Mutational analysis of an antibody Fv directed at a bacterial ABM domain-containing protein

Target, an ABM domain-containing protein: MSQFAIFVTIKLKPGNTDAFRALILENAEAAIRDEEVCQQFQVLNDESDPDTFFFYEVYTDAAGLDKHRETPHYQKYIAASDAMIADRNIQRCTLDAVNLKG

Starting Fv (VH and VL): VH: QVQLVQSGAEVKKPGASVKVSCKAFGYIVTNAIIHWVRQAPGQGLEWVGWIELGKGETNYAQKFQGRVTMTRDTSISTAYMELSRLRSDDTAVYYCARGLGWDHDATNLPYWGQGTMVTVSS VL: DIQMTQSPSSVSASVGDRVTIACRASQSISNQLNWYQQRPGKAPQLLIYAASNLASGVPSRFSGSGSGTDFTLTINSLQPEDFATYYCQQGDEYPLTFGGGTKLEIK

Predicted structure:
Amino acid sequence: MSQFAIFVTIKLKPGNTDAFRALILENAEAAIRDEEVCQQFQVLNDESDPDTFFFYEVYTDAAGLDKHRETPHYQKYIAASDAMIADRNIQRCTLDAVNLKG
Amino acid sequence: QVQLVQSGAEVKKPGASVKVSCKAFGYIVTNAIIHWVRQAPGQGLEWVGWIELGKGETNYAQKFQGRVTMTRDTSISTAYMELSRLRSDDTAVYYCARGLGWDHDATNLPYWGQGTMVTVSS
Amino acid sequence: DIQMTQSPSSVSASVGDRVTIACRASQSISNQLNWYQQRPGKAPQLLIYAASNLASGVPSRFSGSGSGTDFTLTINSLQPEDFATYYCQQGDEYPLTFGGGTKLEIK
Repeated sequence: MSQFAIFVTIKLKPGNTDAFRALILENAEAAIRDEEVCQQFQVLNDESDPDTFFFYEVYTDAAGLDKHRETPHYQKYIAASDAMIADRNIQRCTLDAVNLKG
Repeated sequence: QVQLVQSGAEVKKPGASVKVSCKAFGYIVTNAIIHWVRQAPGQGLEWVGWIELGKGETNYAQKFQGRVTMTRDTSISTAYMELSRLRSDDTAVYYCARGLGWDHDATNLPYWGQGTMVTVSS
Repeated sequence: DIQMTQSPSSVSASVGDRVTIACRASQSISNQLNWYQQRPGKAPQLLIYAASNLASGVPSRFSGSGSGTDFTLTINSLQPEDFATYYCQQGDEYPLTFGGGTKLEIK
């Protein structure tokens, strides 16, 4: 049974990179700390465009994403960050393999 | 938390149009997908379509294509559904609903408006 | 379009009973099946999503099971507030489609 993953692209309105970074890092940390279903939450910032972020999130199944969206930390993140975002996209994926050093 | 509040009941004659509003409160994502679902008296639920609030993209059930128009006003977090050329079998309660996230692939609907009764009679 | 068939169309039961409601899809929808409760004069409320996951605030006496085409909603130890109509809904593809409903009547 494969885990569920999403790949999120966020494009910000100008001037919001540092504030947005703080909000998403808080949400990602809380997700890993507090949610049994959240297996990974990686936050990436595009080297060539600092106003673009990507998230790689792994859940035990697709329902895990729905549970994440019910949490107070997700709702706080969304409420504070929505006005900073120019565009967003999500790709829903089956996690075929995990390859970690170690 | 998230709350959807709809406009009041409407009585219309056949051939008229009706426009129902749905105002969102609570944490609101500007890209949110608002679904419209109707229920004729004593009948089940029928999906009408959705509108994405940010860009205004729409997706209508084929049955309503050509008669339904969904619009929005992002400044007041409000979606609208207009149904034209009304006939008696359009009499129904019209609900707006939305998911937890901001993408149309999240197709479970935890948040519903209170419903708007639209009656079409001579 | 994916057709959703619910059975039974109505059921009478007593407080404390176990009730099961079936939902069948005309093609596989994997686990993309949601259940709603609708009390008279009220909007539907989400009970179960992705076949088996309880929505926030839903009592544990509700459970869902199934995958593919055949799904079941179970209410353990029926309570007076469970008097309502229940709908299944597939979320696998548009248009979203609902079952015809099951009216649960308390004896």

Numbering runs sequentially along each chain, not by an antibody scheme. Binder residues are labelled VH or VL, and all others belong to the target. All structures and binding effects are computed, and none has been checked by experiment.

The site spans a helical surface and neighbouring strands. On the helical side, CDR-H1 meets I78 and D82, VH L100 lies against D66, R69 and E70, and the light chain reaches A63, D66 and E70. On the strand side, VH W102 rests on V8, R88, N89 and I90, and VH K55 pairs with D87. VH D103 links the two sides through R69 and R92. Each mutant is made from, and compared with, the best design so far, called the incumbent.

The first mutant, VH N108→I, replaces a CDR-H3 asparagine that hydrogen-bonds to D66. Set against the incumbent, it is predicted to be a far weaker binder. No reliable bound arrangement emerges. Isoleucine's side chain cannot donate a hydrogen bond, so it probably deprives the carboxylate of a polar partner.

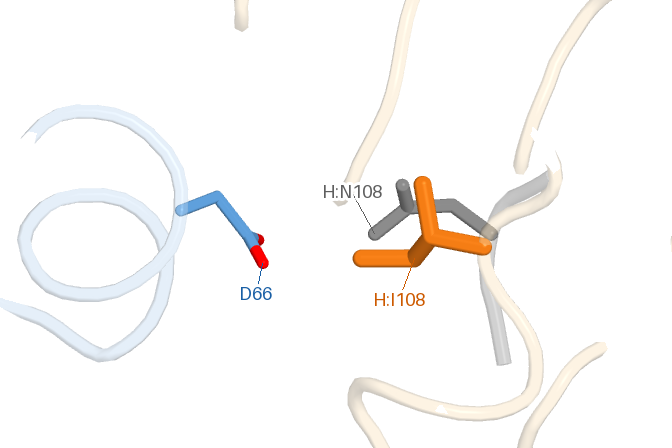
VH N108→I overlaid on the incumbent's pose near D66, with the old side chain gray, the new one orange and target residues blue. Each close-up shows one of several predicted models, with close polar atoms joined by dashes; only those that persist from model to model count as bonds in the text.

VH Y27→L and VH A106→W alter a tyrosine resting on I78 and an alanine that grazes R69 and R92. For binding to the target, the pair is computed to be very harmful. The Fv cannot be placed with confidence. Loss of the ring or crowding by tryptophan could be responsible.

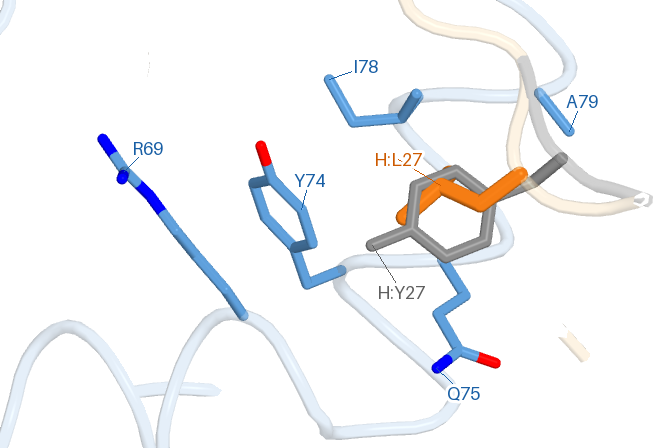
VH Y27→L with target residues R69, Y74, Q75, I78 and A79.

Consider VH K55→F with VH A106→G, which change the lysine paired with D87 and the alanine near R69 and R92. Together they are predicted to worsen binding greatly, and the binding mode is unresolved. Phenylalanine cannot keep the salt bridge and glycine may loosen CDR-H3, but their effects cannot be separated.

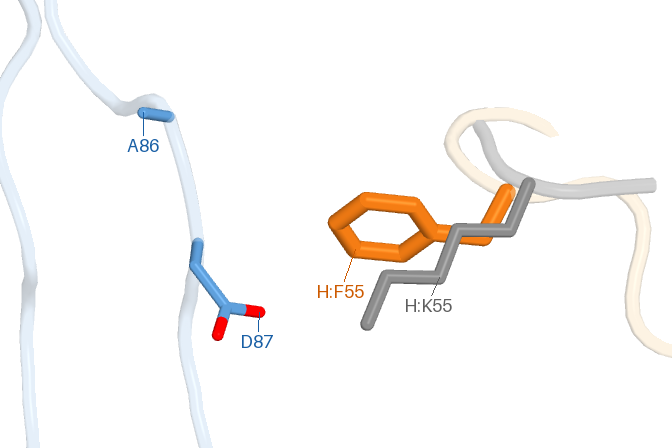
VH K55→F beside target residues A86 and D87.

VH D105→S shortens and neutralizes a CDR-H3 residue lying against R92. After this mutation, the Fv is expected to bind much more loosely. Loss of charge near the arginine is one possibility, but there are no dependable contacts from which to infer a cause.

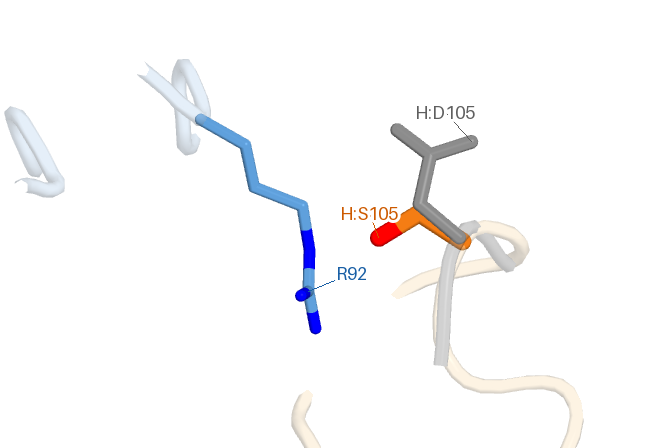
VH D105→S overlaid on the incumbent's pose near target R92.

VH V29→A trims a valine touching I78, while VL Y49→K replaces a framework tyrosine lying over A63 and D66. With both, the Fv is predicted to hold the target less firmly. Its placement is uncertain. Any attraction between lysine and the nearby acids apparently fails to repay the packing surface given up.

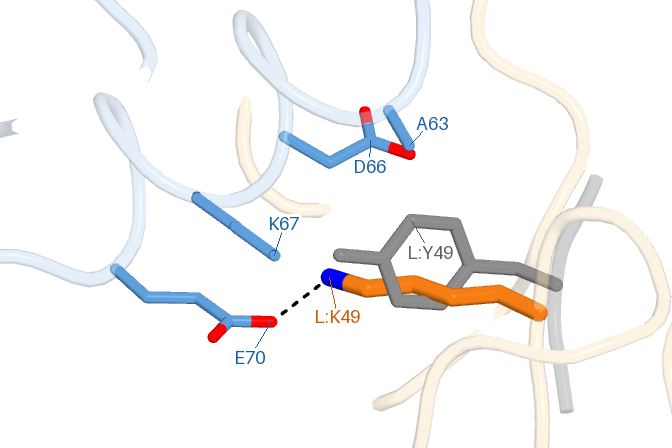
VL Y49→K with target residues A63, D66, K67 and E70.

VH D103→Q removes a carboxylate that forms salt bridges with R69 and R92 and sits against I90. Relative to the incumbent, this mutant is modelled as a far weaker binder, with no well-defined complex. Glutamine remains polar but is longer and neutral, suggesting that the arginines favor a compact negative charge.

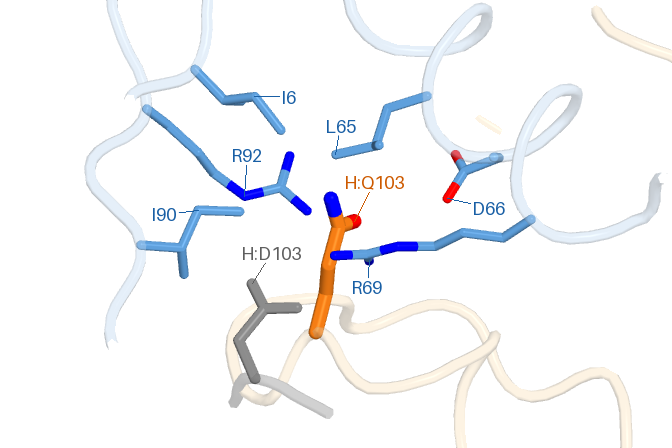
VH D103→Q overlaid on the incumbent's pose among target residues including D66, R69, I90 and R92.

VH V29→D and VH G101→I change the valine beside I78 and a glycine that skims R69 and Y74. The predicted effect on binding is severely harmful, and the new contacts cannot be trusted. A charge beside a hydrophobic residue may be costly, as may a branched side chain in a tight loop.

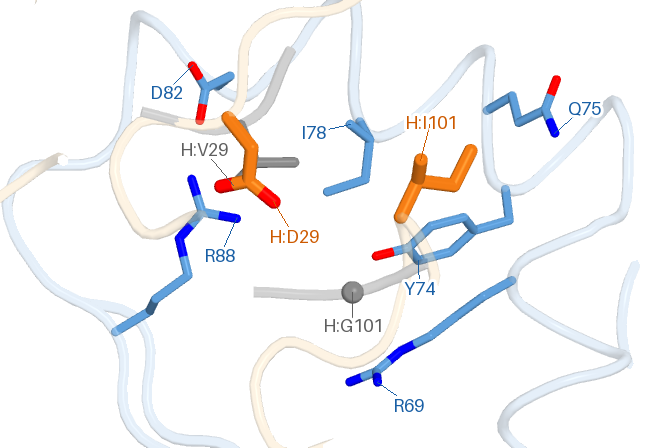
VH V29→D and VH G101→I overlaid on the incumbent's pose near target R69, Y74, I78 and D82.

Consider VH D105→G, which removes the side chain lying against R92. It is predicted to improve binding and becomes the incumbent. Glycine only brushes R92, while VL N53 gains contact with K67. Added backbone freedom may let the Fv settle differently, which could explain why serine, also small and neutral, fares so differently.

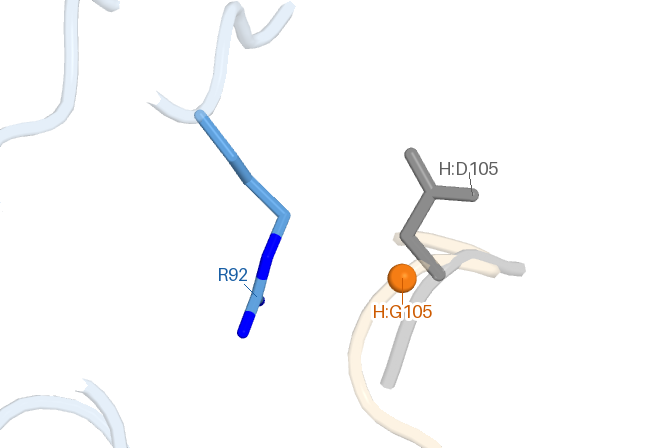
VH D105→G beside target R92.

VH I28→G and VH N31→F alter CDR-H1, where the isoleucine scarcely reaches D82 and the asparagine both lies against and hydrogen-bonds to R88. After these mutations, the Fv is expected to bind more tightly, and both are carried forward. VH F31 spreads across I85, D87 and R88. VH Y27 gains packing and a hydrogen bond with Q75, and a backbone hydrogen bond between VL S56 and E70, present in the starting Fv, returns. The ring's broader coverage plausibly helps, and glycine may ease the loop into place, but neither is tested alone.

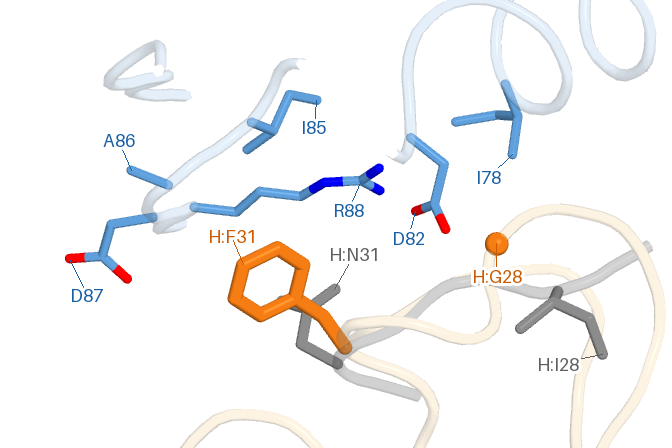
VH N31→F and VH I28→G with target residues I78, D82, I85, A86, D87 and R88.

VH V29→Y enlarges a residue now in marginal contact with D82. It comes with VL Y49→I, at a tyrosine that now covers A63, D66, K67 and E70 and hydrogen-bonds to E70. With this pair, the Fv is predicted to hold the target far less firmly. No convincing complex results. Isoleucine lacks both ring and hydroxyl, and the new VH tyrosine may be too bulky.

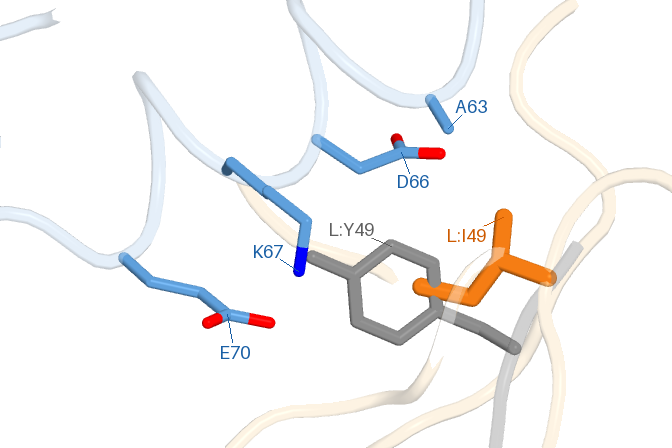
VL Y49→I with target residues A63, D66, K67 and E70.

VH G105→D restores aspartate where glycine only brushes R92. Set against the incumbent, the mutant is computed to be a roughly equivalent binder, so glycine stays. Aspartate again lies against R92, to no evident gain. The earlier advantage of glycine may therefore depend on the rest of the sequence.

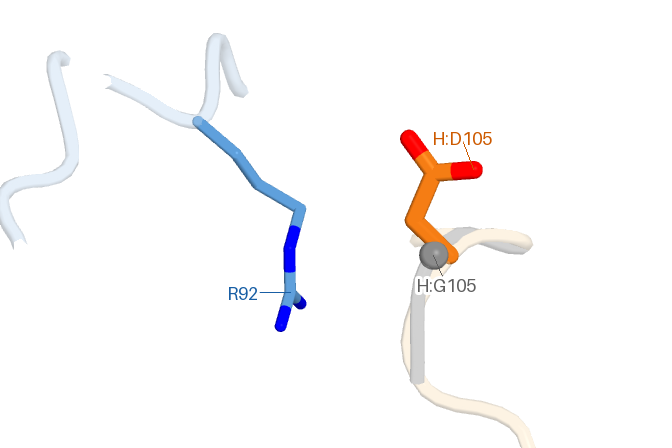
VH G105→D beside target R92.

VH Y27→L replaces a tyrosine that hydrogen-bonds to Q75 and rests on Q75, I78 and A79, while VH G101→W adds bulk near R69 and Y74. For binding, the combination is predicted to be very harmful. Leucine keeps the same neighbours without the hydrogen bond, tryptophan leans on R69, and the bond between VL S56 and E70 disappears. Accommodating tryptophan may shift the Fv, though the missing hydroxyl could also matter.

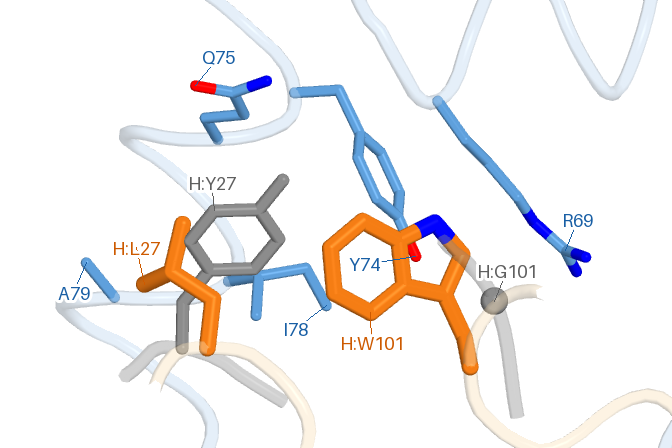
VH Y27→L and VH G101→W with target residues R69, Y74, Q75, I78 and A79.

Consider VH L100→A with VH G101→L, which shorten a leucine touching R69 and E70 and enlarge the glycine near R69 and Y74. They are expected to worsen binding sharply, and no pose is dependable. Moving the leucine one position along may both vacate useful space and crowd the loop.

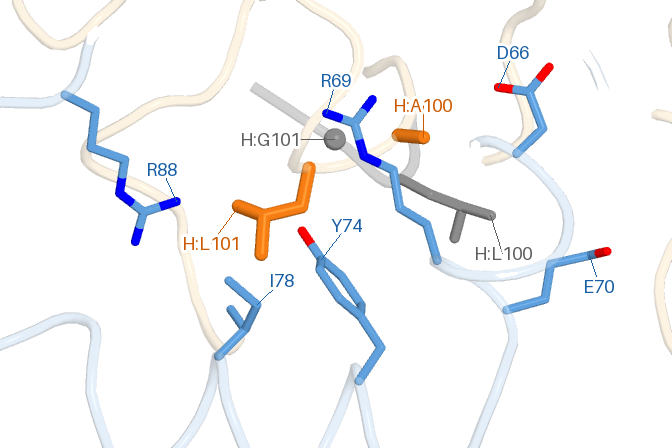
VH L100→A and VH G101→L overlaid on the incumbent's pose near target D66, R69, E70 and Y74.

VL Y49→D and VL S56→H change two hydrogen-bonding partners of E70, of which the tyrosine also covers A63, D66 and K67. After these mutations, the Fv is predicted to bind far more loosely. VL D49 sits close to the like charges of D66 and E70, and VL H56 finds no consistent contact. Hydrogen bonds from VH N108 to D66 and from VL N53 to K67 are also lost. Repulsion from the acidic patch is a likely contributor.

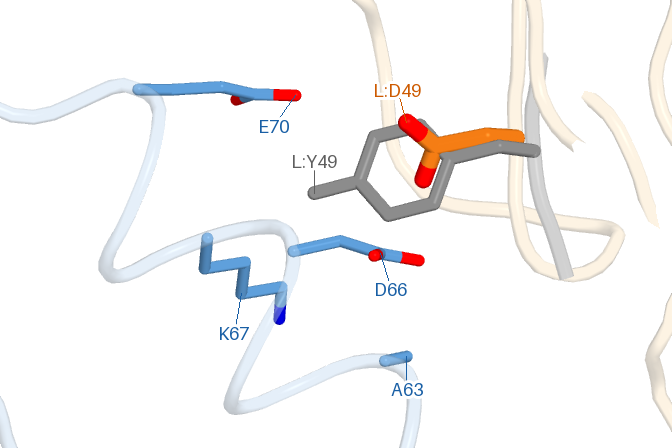
VL Y49→D with target residues A63, D66, K67 and E70.

VH Y27→L and VH F31→E remove two rings, the first lying on Q75, I78 and A79 and the second on I85, D87 and R88. With both mutations, the modelled Fv holds the target less firmly. Leucine retains the packing but not the Q75 hydrogen bond, and glutamate touches only R88. The backbone hydrogen bonds joining VH T30 to D82 and VL S56 to E70 vanish. Reduced coverage and lost polar contacts may share the cost.

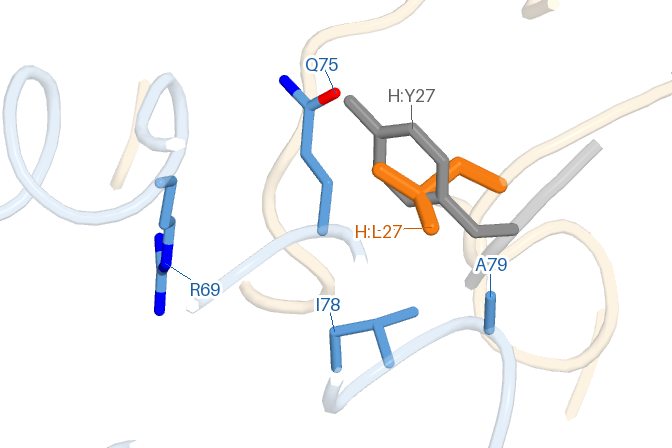
VH Y27→L with target residues R69, Q75, I78 and A79.

VH F31→D replaces the ring over I85, D87 and R88, and VL N53→W replaces an asparagine that touches and hydrogen-bonds to K67. Compared with the incumbent, this mutant is predicted to be a weaker binder. VH D31 forms a salt bridge with R88, and VL W53 contacts V37 and K67 without the hydrogen bond. VH G28 gains a backbone hydrogen bond to D82 and VL N31 bonds to D61, but VH T30 loses its bonds to D82. The new contacts apparently do not make up for those surrendered.

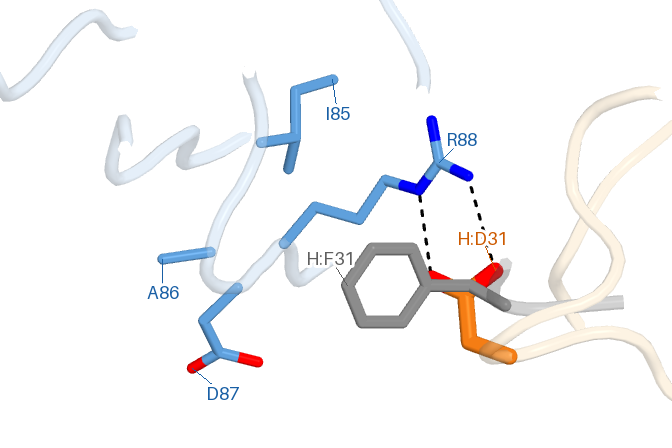
VH F31→D with target residues I85, A86, D87 and R88.

VL A55→L extends a CDR-L2 alanine that hardly reaches E70. For binding to the target, the mutation is computed to be beneficial, and it is retained. The leucine rests against E70, and VH L100 regains contact with D66. It probably fills space along the glutamate's aliphatic stem while leaving the hydrogen bonds to that residue intact.

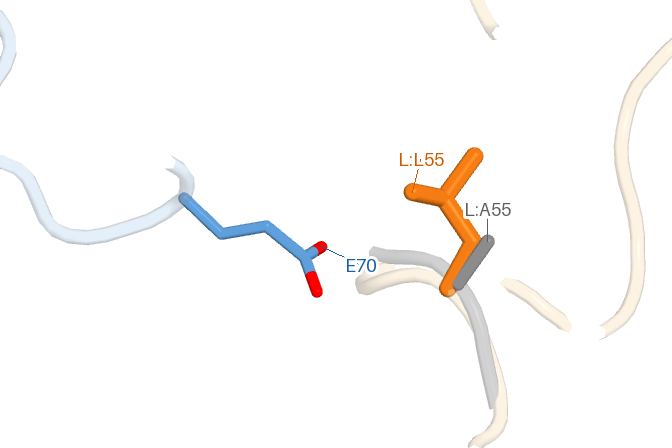
VL A55→L beside target E70.

The best design overall carries VH I28→G, VH N31→F, VH D105→G and VL A55→L. It is predicted to bind far better than the starting Fv, and its interface is modelled with confidence.

Final Fv: VH: QVQLVQSGAEVKKPGASVKVSCKAFGYGVTFAIIHWVRQAPGQGLEWVGWIELGKGETNYAQKFQGRVTMTRDTSISTAYMELSRLRSDDTAVYYCARGLGWDHGATNLPYWGQGTMVTVSS VL: DIQMTQSPSSVSASVGDRVTIACRASQSISNQLNWYQQRPGKAPQLLIYAASNLLSGVPSRFSGSGSGTDFTLTINSLQPEDFATYYCQQGDEYPLTFGGGTKLEIK

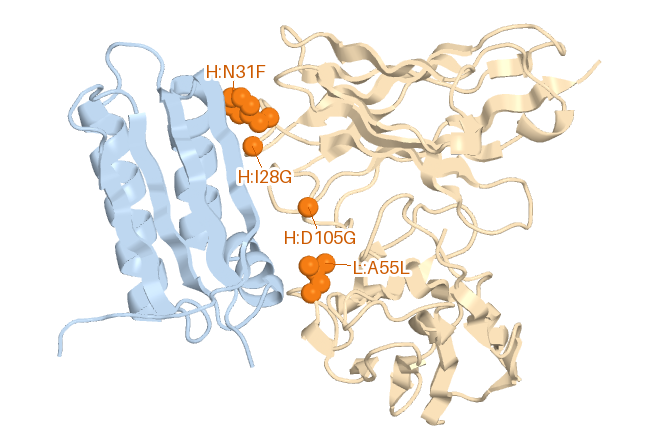
The final complex, with the target pale blue, the Fv pale orange and side chains that differ from the start as orange spheres.

The predictions favor a binder that combines aromatic coverage with well-placed charges. Along the strands and adjoining loop, VH W102 and VH F31 supply broad rings, although the tryptophan is never varied. VH D103 offers a short acid to R69 and R92, and VH K55 a base to D87. On the helical side, the favored residues are tyrosine at VH 27, which both packs and bonds to Q75, threonine at VH 30 for D82, and leucine at VH 100.

The patch around D66, K67 and E70 is best served in these models by neutral partners: tyrosine at VL 49, leucine at VL 55, and the small polar VL N53 and VL S56. Asparagine is preferred to isoleucine at VH 108, although its bond to D66 is not among the final contacts. Glycine suits VH 28, 101 and 105. At VH 105, aspartate does about as well in the later background, whereas serine fares badly in the starting one.

The predictions argue against neutralizing VH D103. They also disfavor an acid at VL 49 or VH 31, bulk at VH 101, and replacement of VH Y27, VH V29 or VL Y49, though these cautions rest on paired mutations and do not assign the cost to a single residue.